# Substitutions in a minibinder against a PucR family regulator

The target, a PucR family transcriptional regulator from Streptosporangiales (possibly a single domain of it): MEGRTVAAGVSEAEYDPGRLPAAVDAALRGLGFARTGAGPVTVVPEADLDSHGVLLDVLPEGVRRSYRERLLGPLEVYDAEHGTELLRTLDTFLETAGSWQRSADLLYVHVNTLRYRIQRIEEMTGRSMNSMRDRTDLYLALRCPPGDPS

The starting 74-residue minibinder: RPPRYRYLVVEVDRDGKPPQIYVILAPEDQGLPPDAEVRFIRIDADGNSSEGNATVKELEENDEYDIPEEVFRQ

The site centres on a target strand, T5 to V10, which pairs with the binder's first strand. Beside it lie a helical surface (L20, A23, V24, A27, L28, L31, R35) and further strand residues (V41, V43). Target loops carrying G3 and R4, and S11 to D16, flank the pairing.

Every structure and change in binding here is computed, not measured. Each variant is built on and compared with the reference, the best design up to that point.

## P2→V, V12→L, E28→L

Problem: Is the P2→V, V12→L, E28→L variant predicted to bind more strongly or more weakly than the reference?

Solution: More weakly, in the prediction. On the binder's strand, L12 keeps valine's contact with target R4 but loses target V6, so the longer side chain may fit poorly. In the loops, V2 only grazes target Y15, where proline rested, and L28 still meets target A13. No substitution can be blamed alone.

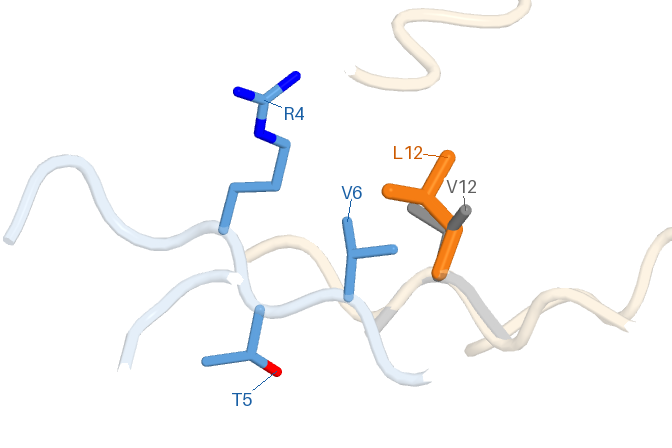
V12→L beside target R4, T5 and V6, with the old side chain gray, the new one orange and target residues blue. Each close-up shows one of several predicted models, with close polar atoms joined by dashes; some don't hold up in repeat predictions, and the text doesn't count them.

## P2→E, Y7→P, L8→A

Problem: Should P2→E, Y7→P and L8→A together worsen predicted binding?

Solution: No, it stays about level. E2 leaves target Y15. On the strand, P7 keeps the backbone bonds to target S11 and contact with A23, but loses L20 and V24, while A8 still reaches target V10. New contacts, from binder R4 to target Y15 and binder V9 to target L31, may compensate.

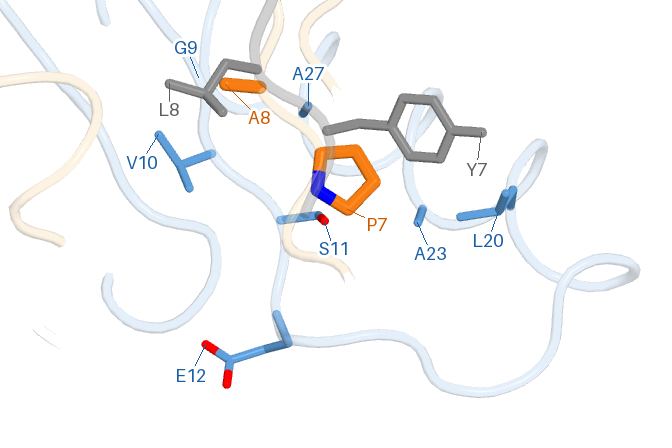
Y7→P and L8→A near target V10, S11, L20 and A23.

## V9→A, D13→K, D15→P

Problem: Assess whether V9→A, D13→K and D15→P are likely to gain or lose affinity.

Solution: A gain is predicted, and this variant becomes the reference. A9 keeps its backbone bond to target G9 and adds L31 to its contacts with target A27 and L28, perhaps because a small side chain lets the strand settle against the helix. K13 preserves the pairing with target T5. P15 still touches target G3 but loses its backbone bond there. The credit cannot be divided among them.

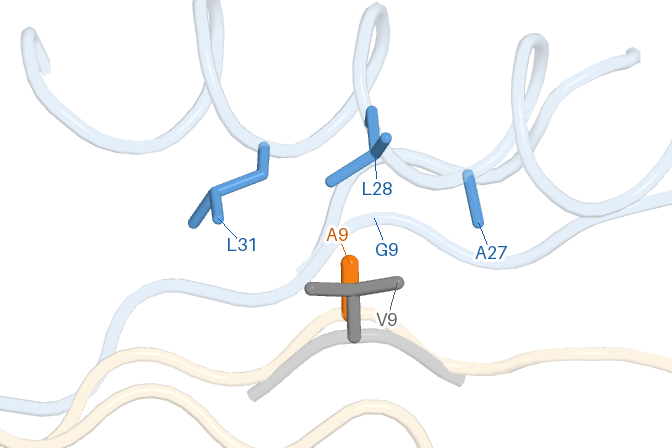
V9→A with target G9, A27, L28 and L31.

## R4→V, K13→T, P15→T

Problem: Which better describes the R4→V, K13→T, P15→T variant in the model, stronger or weaker?

Solution: Neither; predicted binding is equivalent. The binder's shorter V4 keeps target Y15 but gives up A13 and E14. T15 restores the backbone bond to target G3 and adds another hydrogen bond there. T13 pairs with target T5 through its backbone, as lysine does.

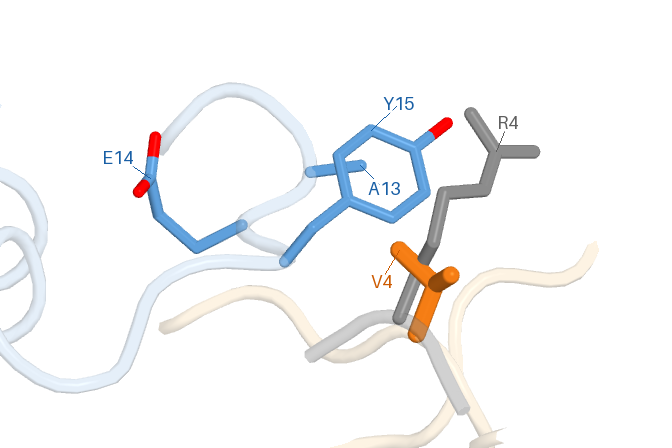
R4→V near target A13, E14 and Y15.

## D66→A

Problem: Would D66→A be expected to bind worse than the reference?

Solution: No, about the same is expected. This loop residue loses its salt bridge to target R4 but keeps its backbone hydrogen bond and side-chain contact. The bridge seems dispensable, as solvent-exposed ion pairs often are.

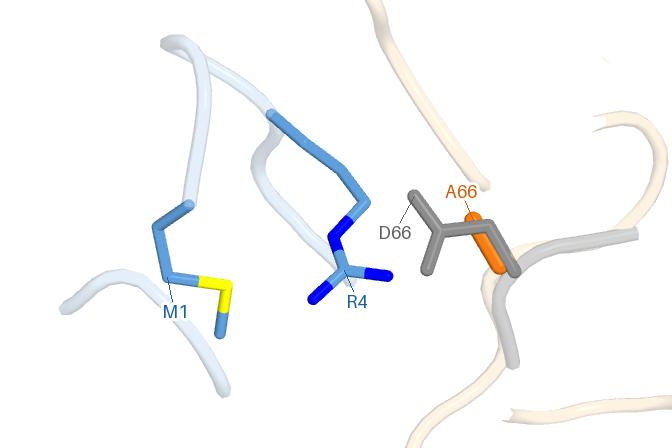
D66→A beside target M1 and R4.

## P15→S, P68→S, V71→F

Problem: Is affinity likely to rise or fall with P15→S, P68→S and V71→F?

Solution: It is predicted to fall sharply, and the model cannot place the binder reliably. In the reference, binder P15 touches target G3, P68 covers target V6 and V41, and V71 meets target A8 and V43. Polar serine at 68 or bulky phenylalanine at 71 could spoil this hydrophobic patch, though neither is tested alone.

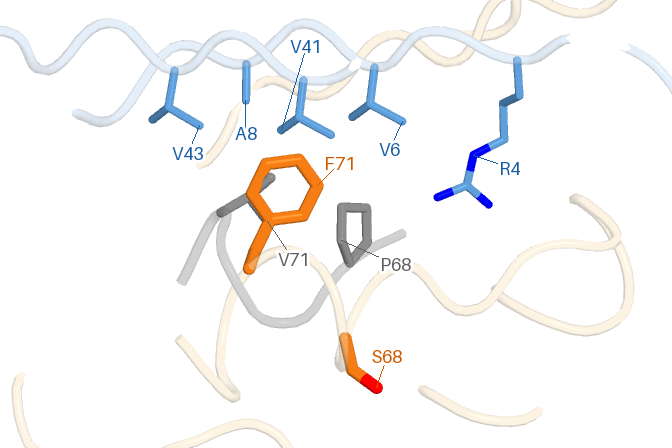
V71→F and P68→S near target V6, A8, V41 and V43.

## V10→L, R14→V, P15→H

Problem: Do V10→L, R14→V and P15→H make a stronger or a weaker predicted binder?

Solution: A much weaker one in the model. Locally, little looks amiss: L10 gains firmer contact with target A8, V14 still meets target R4, and H15 reaches target E2 and bonds to G3. However, binder E11, E70 and V71 lose target L31, V41 and A8 respectively. The larger L10 may displace its neighbours, but the cause is uncertain.

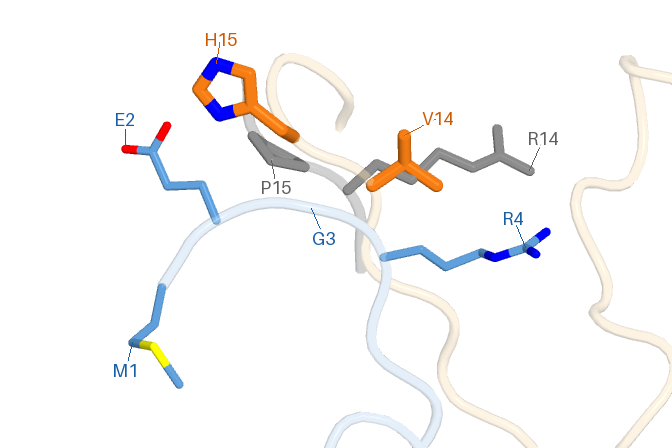
P15→H and R14→V beside target E2, G3 and R4.

## R4→D

Problem: Should the binder's R4→D substitution weaken modelled binding?

Solution: No, the prediction is about unchanged. Aspartate keeps target Y15 and loses A13 and E14. Even a charge reversal near the acidic E14 is tolerated, suggesting that this loop side chain contributes little.

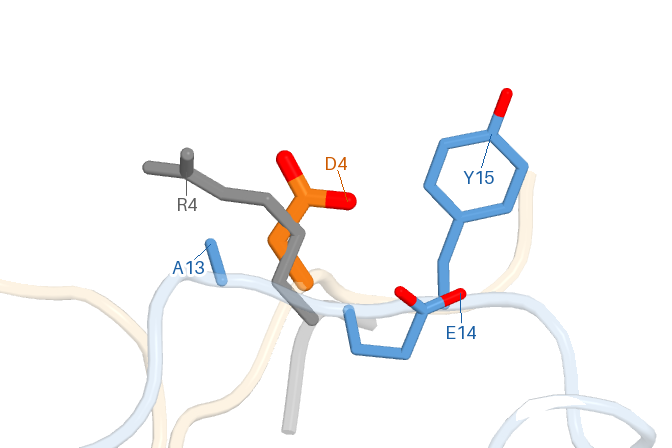
R4→D near target A13, E14 and Y15.

## R6→E, E11→D, Q74→M

Problem: Assess the likely effect of R6→E, E11→D and Q74→M on affinity.

Solution: A large loss is predicted. The terminal M74 lets go of target V10 and V43. Yet E6 still touches target V10, and D11 retains its bond to target A7, contact with L31 and salt bridge to R35. E6 might be repelled by nearby target E12 and E14, but the contacts do not explain so large a drop.

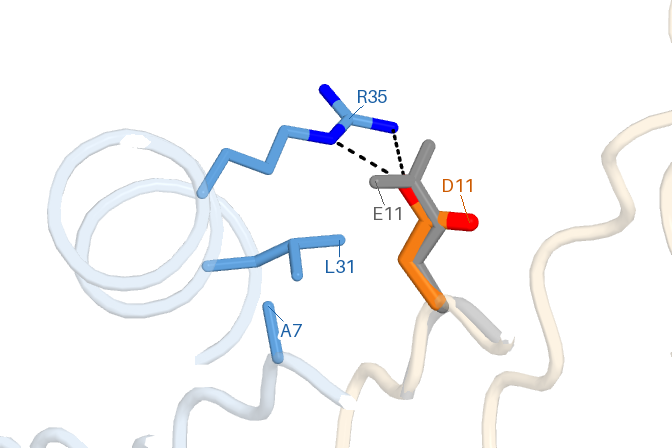
E11→D with target A7, L31 and R35.

## L8→T, E11→M, E70→P

Problem: Is the L8→T, E11→M, E70→P variant modelled as stronger or weaker?

Solution: Neither; predicted binding holds, although the binder shifts. M11 trades its backbone partner, target A7, for G9 and abandons the R35 salt bridge to lie against target A27, L28 and L31. T8 only brushes target V10, while P70 adds target V43 to V41. Hydrophobic contact may offset the lost ion pair.

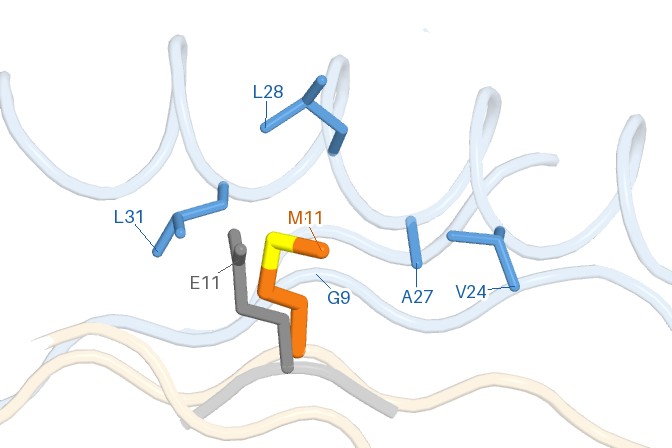
E11→M near target G9, A27, L28 and L31, with the old binder laid onto the new pose.

## L8→I, E11→Y, E28→M

Problem: Would L8→I, E11→Y and E28→M be expected to impair binding?

Solution: No, it is expected to stay similar. Y11 keeps the backbone bond to target A7 and lies against L31 and R35, so its ring may stand in for the salt bridge. I8 retains target V10. M28 leaves target A13, which binder R6 picks up.

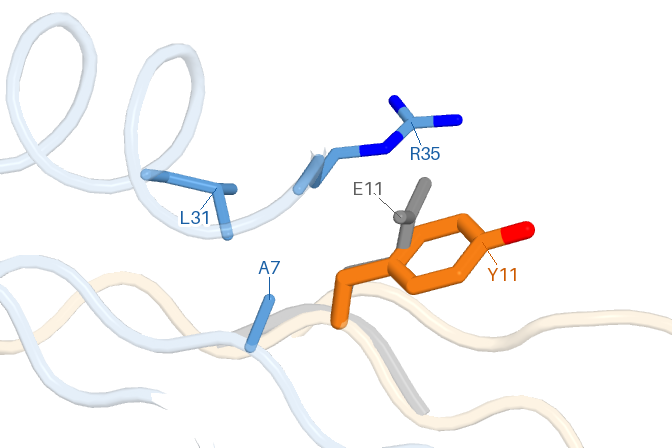
E11→Y with target A7, L31 and R35.

## R4→I, V12→Y, V71→Y

Problem: Are R4→I, V12→Y and V71→Y likely to gain or lose affinity?

Solution: A heavy loss is predicted, with no dependable binding arrangement. Binder position 4 has already accepted valine and aspartate, so suspicion falls on the tyrosines. They replace compact valines, V12 against target R4 and V6, and V71 against target A8 and V43, where rings may lack room.

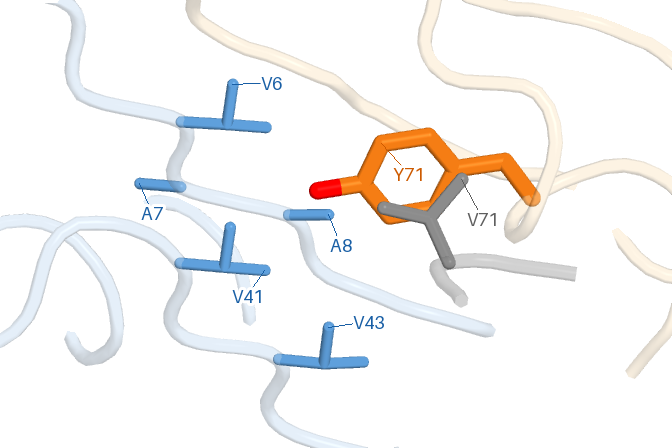
V71→Y near target V6, A8, V41 and V43.

## D66→G

Problem: Does D66→G strengthen or weaken predicted binding?

Solution: Neither; it is computed to be equivalent. Glycine keeps only the backbone hydrogen bond to target R4, and binder R14 now sits near that arginine's like charge. As with alanine, the aspartate side chain appears unnecessary.

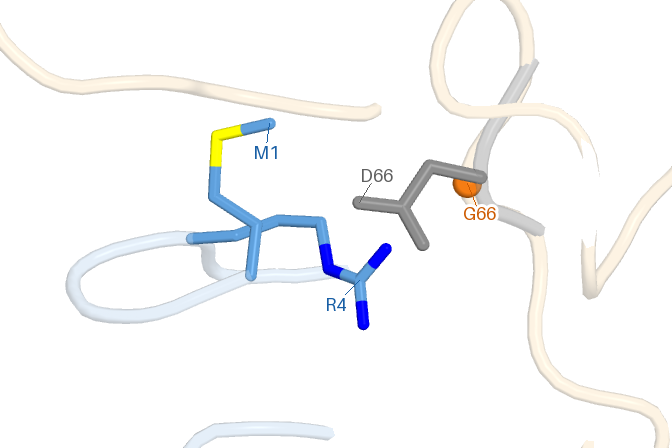
D66→G beside target M1 and R4.

## Y5→F

Problem: Should Y5→F bind worse than the reference in the model?

Solution: No, about equally in the model. This loop residue holds target E14 backbone to backbone, a bond unaffected by removing the hydroxyl.

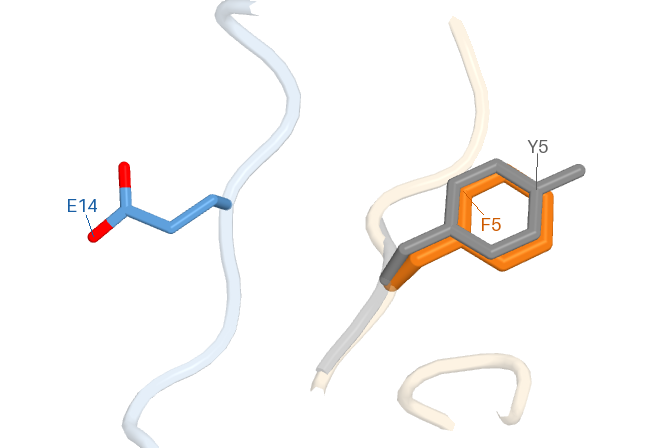
Y5→F beside target E14.

## K13→L, V71→T, Q74→F

Problem: Assess how K13→L, V71→T and Q74→F are likely to affect affinity.

Solution: Predicted affinity holds. L13 keeps the backbone pairing with target T5. T71, similar in size to valine but polar, loosens from target A8 and V43, and F74 retains target V10 but loses V43. Gains by binder R6 at target S11 and A13, and binder V10 at target A8, may balance this.

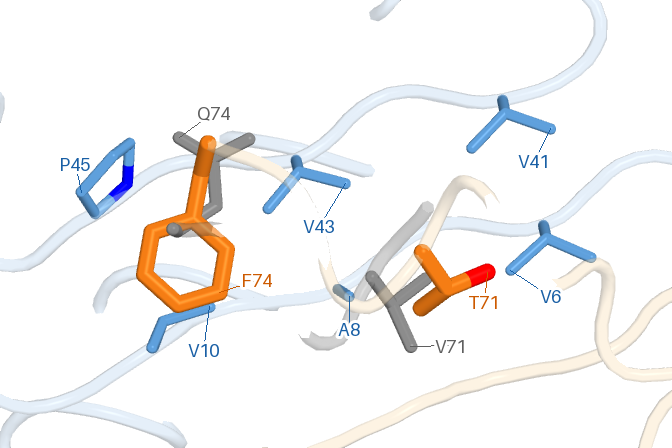
V71→T and Q74→F near target A8, V10, V41 and V43.

## P2→A

Problem: Is the P2→A variant predicted to be stronger or weaker?

Solution: Neither, by prediction. In this reference proline only skims target Y15, and alanine does likewise, so little seems at stake.

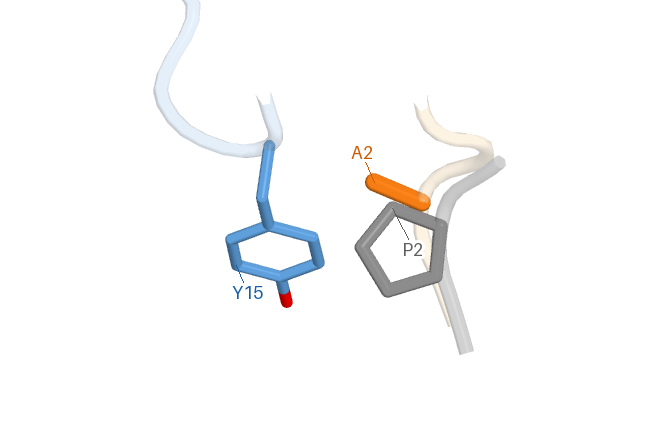
P2→A beside target Y15.

## R6→E, E11→R, D66→N

Problem: Should R6→E, E11→R and D66→N worsen modelled binding?

Solution: Yes, it is predicted to be worse. R11 keeps target A7 and L31 but puts a positive charge beside target R35, plausibly turning attraction into repulsion. N66 retains only its backbone bond to target R4, which suffices with glycine. E6 still touches target V10, but it appears in an earlier loss and may share the blame.

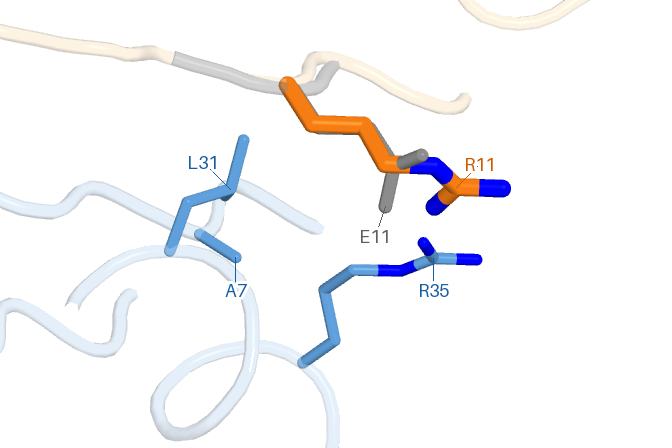
E11→R with target A7, L31 and R35.

## R4→I, K13→N, P68→M

Problem: Is affinity likely to rise or fall with R4→I, K13→N and P68→M?

Solution: A steep fall is predicted, and no trustworthy placement emerges. Binder positions 4 and 13, facing target A13 to Y15 and target T5 respectively, tolerate other substitutions. That points tentatively to the loss of rigid P68 against target V6 and V41. However, I4 also appears in an earlier collapse, and asparagine favors strands poorly.

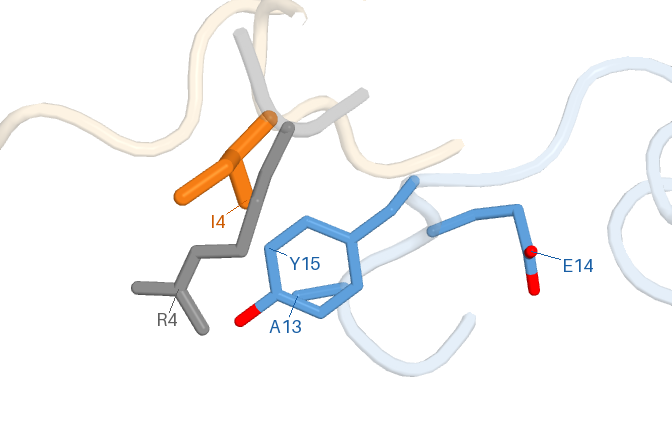
R4→I near target A13, E14 and Y15.

## Y7→I

Problem: Which better describes Y7→I, a stronger or a weaker predicted binder?

Solution: A stronger one, by prediction, and it becomes the reference. I7 keeps the backbone bonds to target S11 and the contacts with L20, A23 and V24, and adds A27. A branched, strand-favoring aliphatic side chain probably suits this nonpolar helix better than tyrosine. Binder Y5 also settles against target E14 and Y15 and bonds to the D16 backbone, while binder R4 and R6 release target Y15 and V10 respectively.

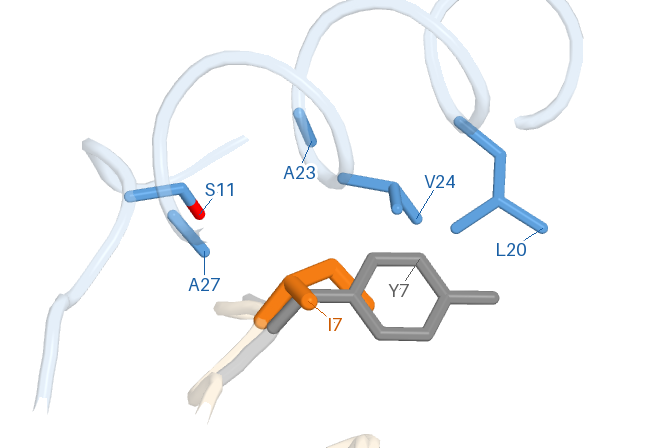
Y7→I with target S11, L20, A23, V24 and A27.

## What this target wants from a binder

The best design carries Y7→I, V9→A, D13→K and D15→P. It is predicted to bind better than the start, with a confidently modelled interface.

Its sequence: RPPRYRILAVEVKRPGKPPQIYVILAPEDQGLPPDAEVRFIRIDADGNSSEGNATVKELEENDEYDIPEEVFRQ

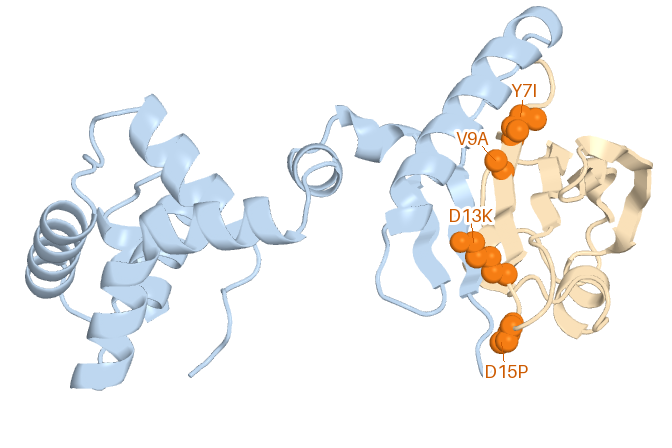
The final complex, with the target pale blue, the binder pale orange and side chains that differ from the start as orange spheres.

The predictions favor a binder whose backbone at positions 5, 7, 9, 11 and 13 pairs with target E14, S11, G9, A7 and T5. Against the helix, they favor isoleucine at 7, the only gain traced to a single substitution, and probably a small residue at 9. Binder position 11, facing target L31 and R35, accepts glutamate, tyrosine or, with a shifted pose, methionine.

Around target V6, A8, V41 and V43, the predictions favor keeping the binder's compact V12, P68 and V71. Binder positions 2, 13 and 66 are fairly permissive, and position 4 accepts valine or aspartate.

Substitutions to avoid include larger side chains at binder positions 10 and 12, aromatics at 71, replacements for P68, glutamate at 6 and arginine at 11. Each appears only alongside other substitutions, so these cautions remain inferences.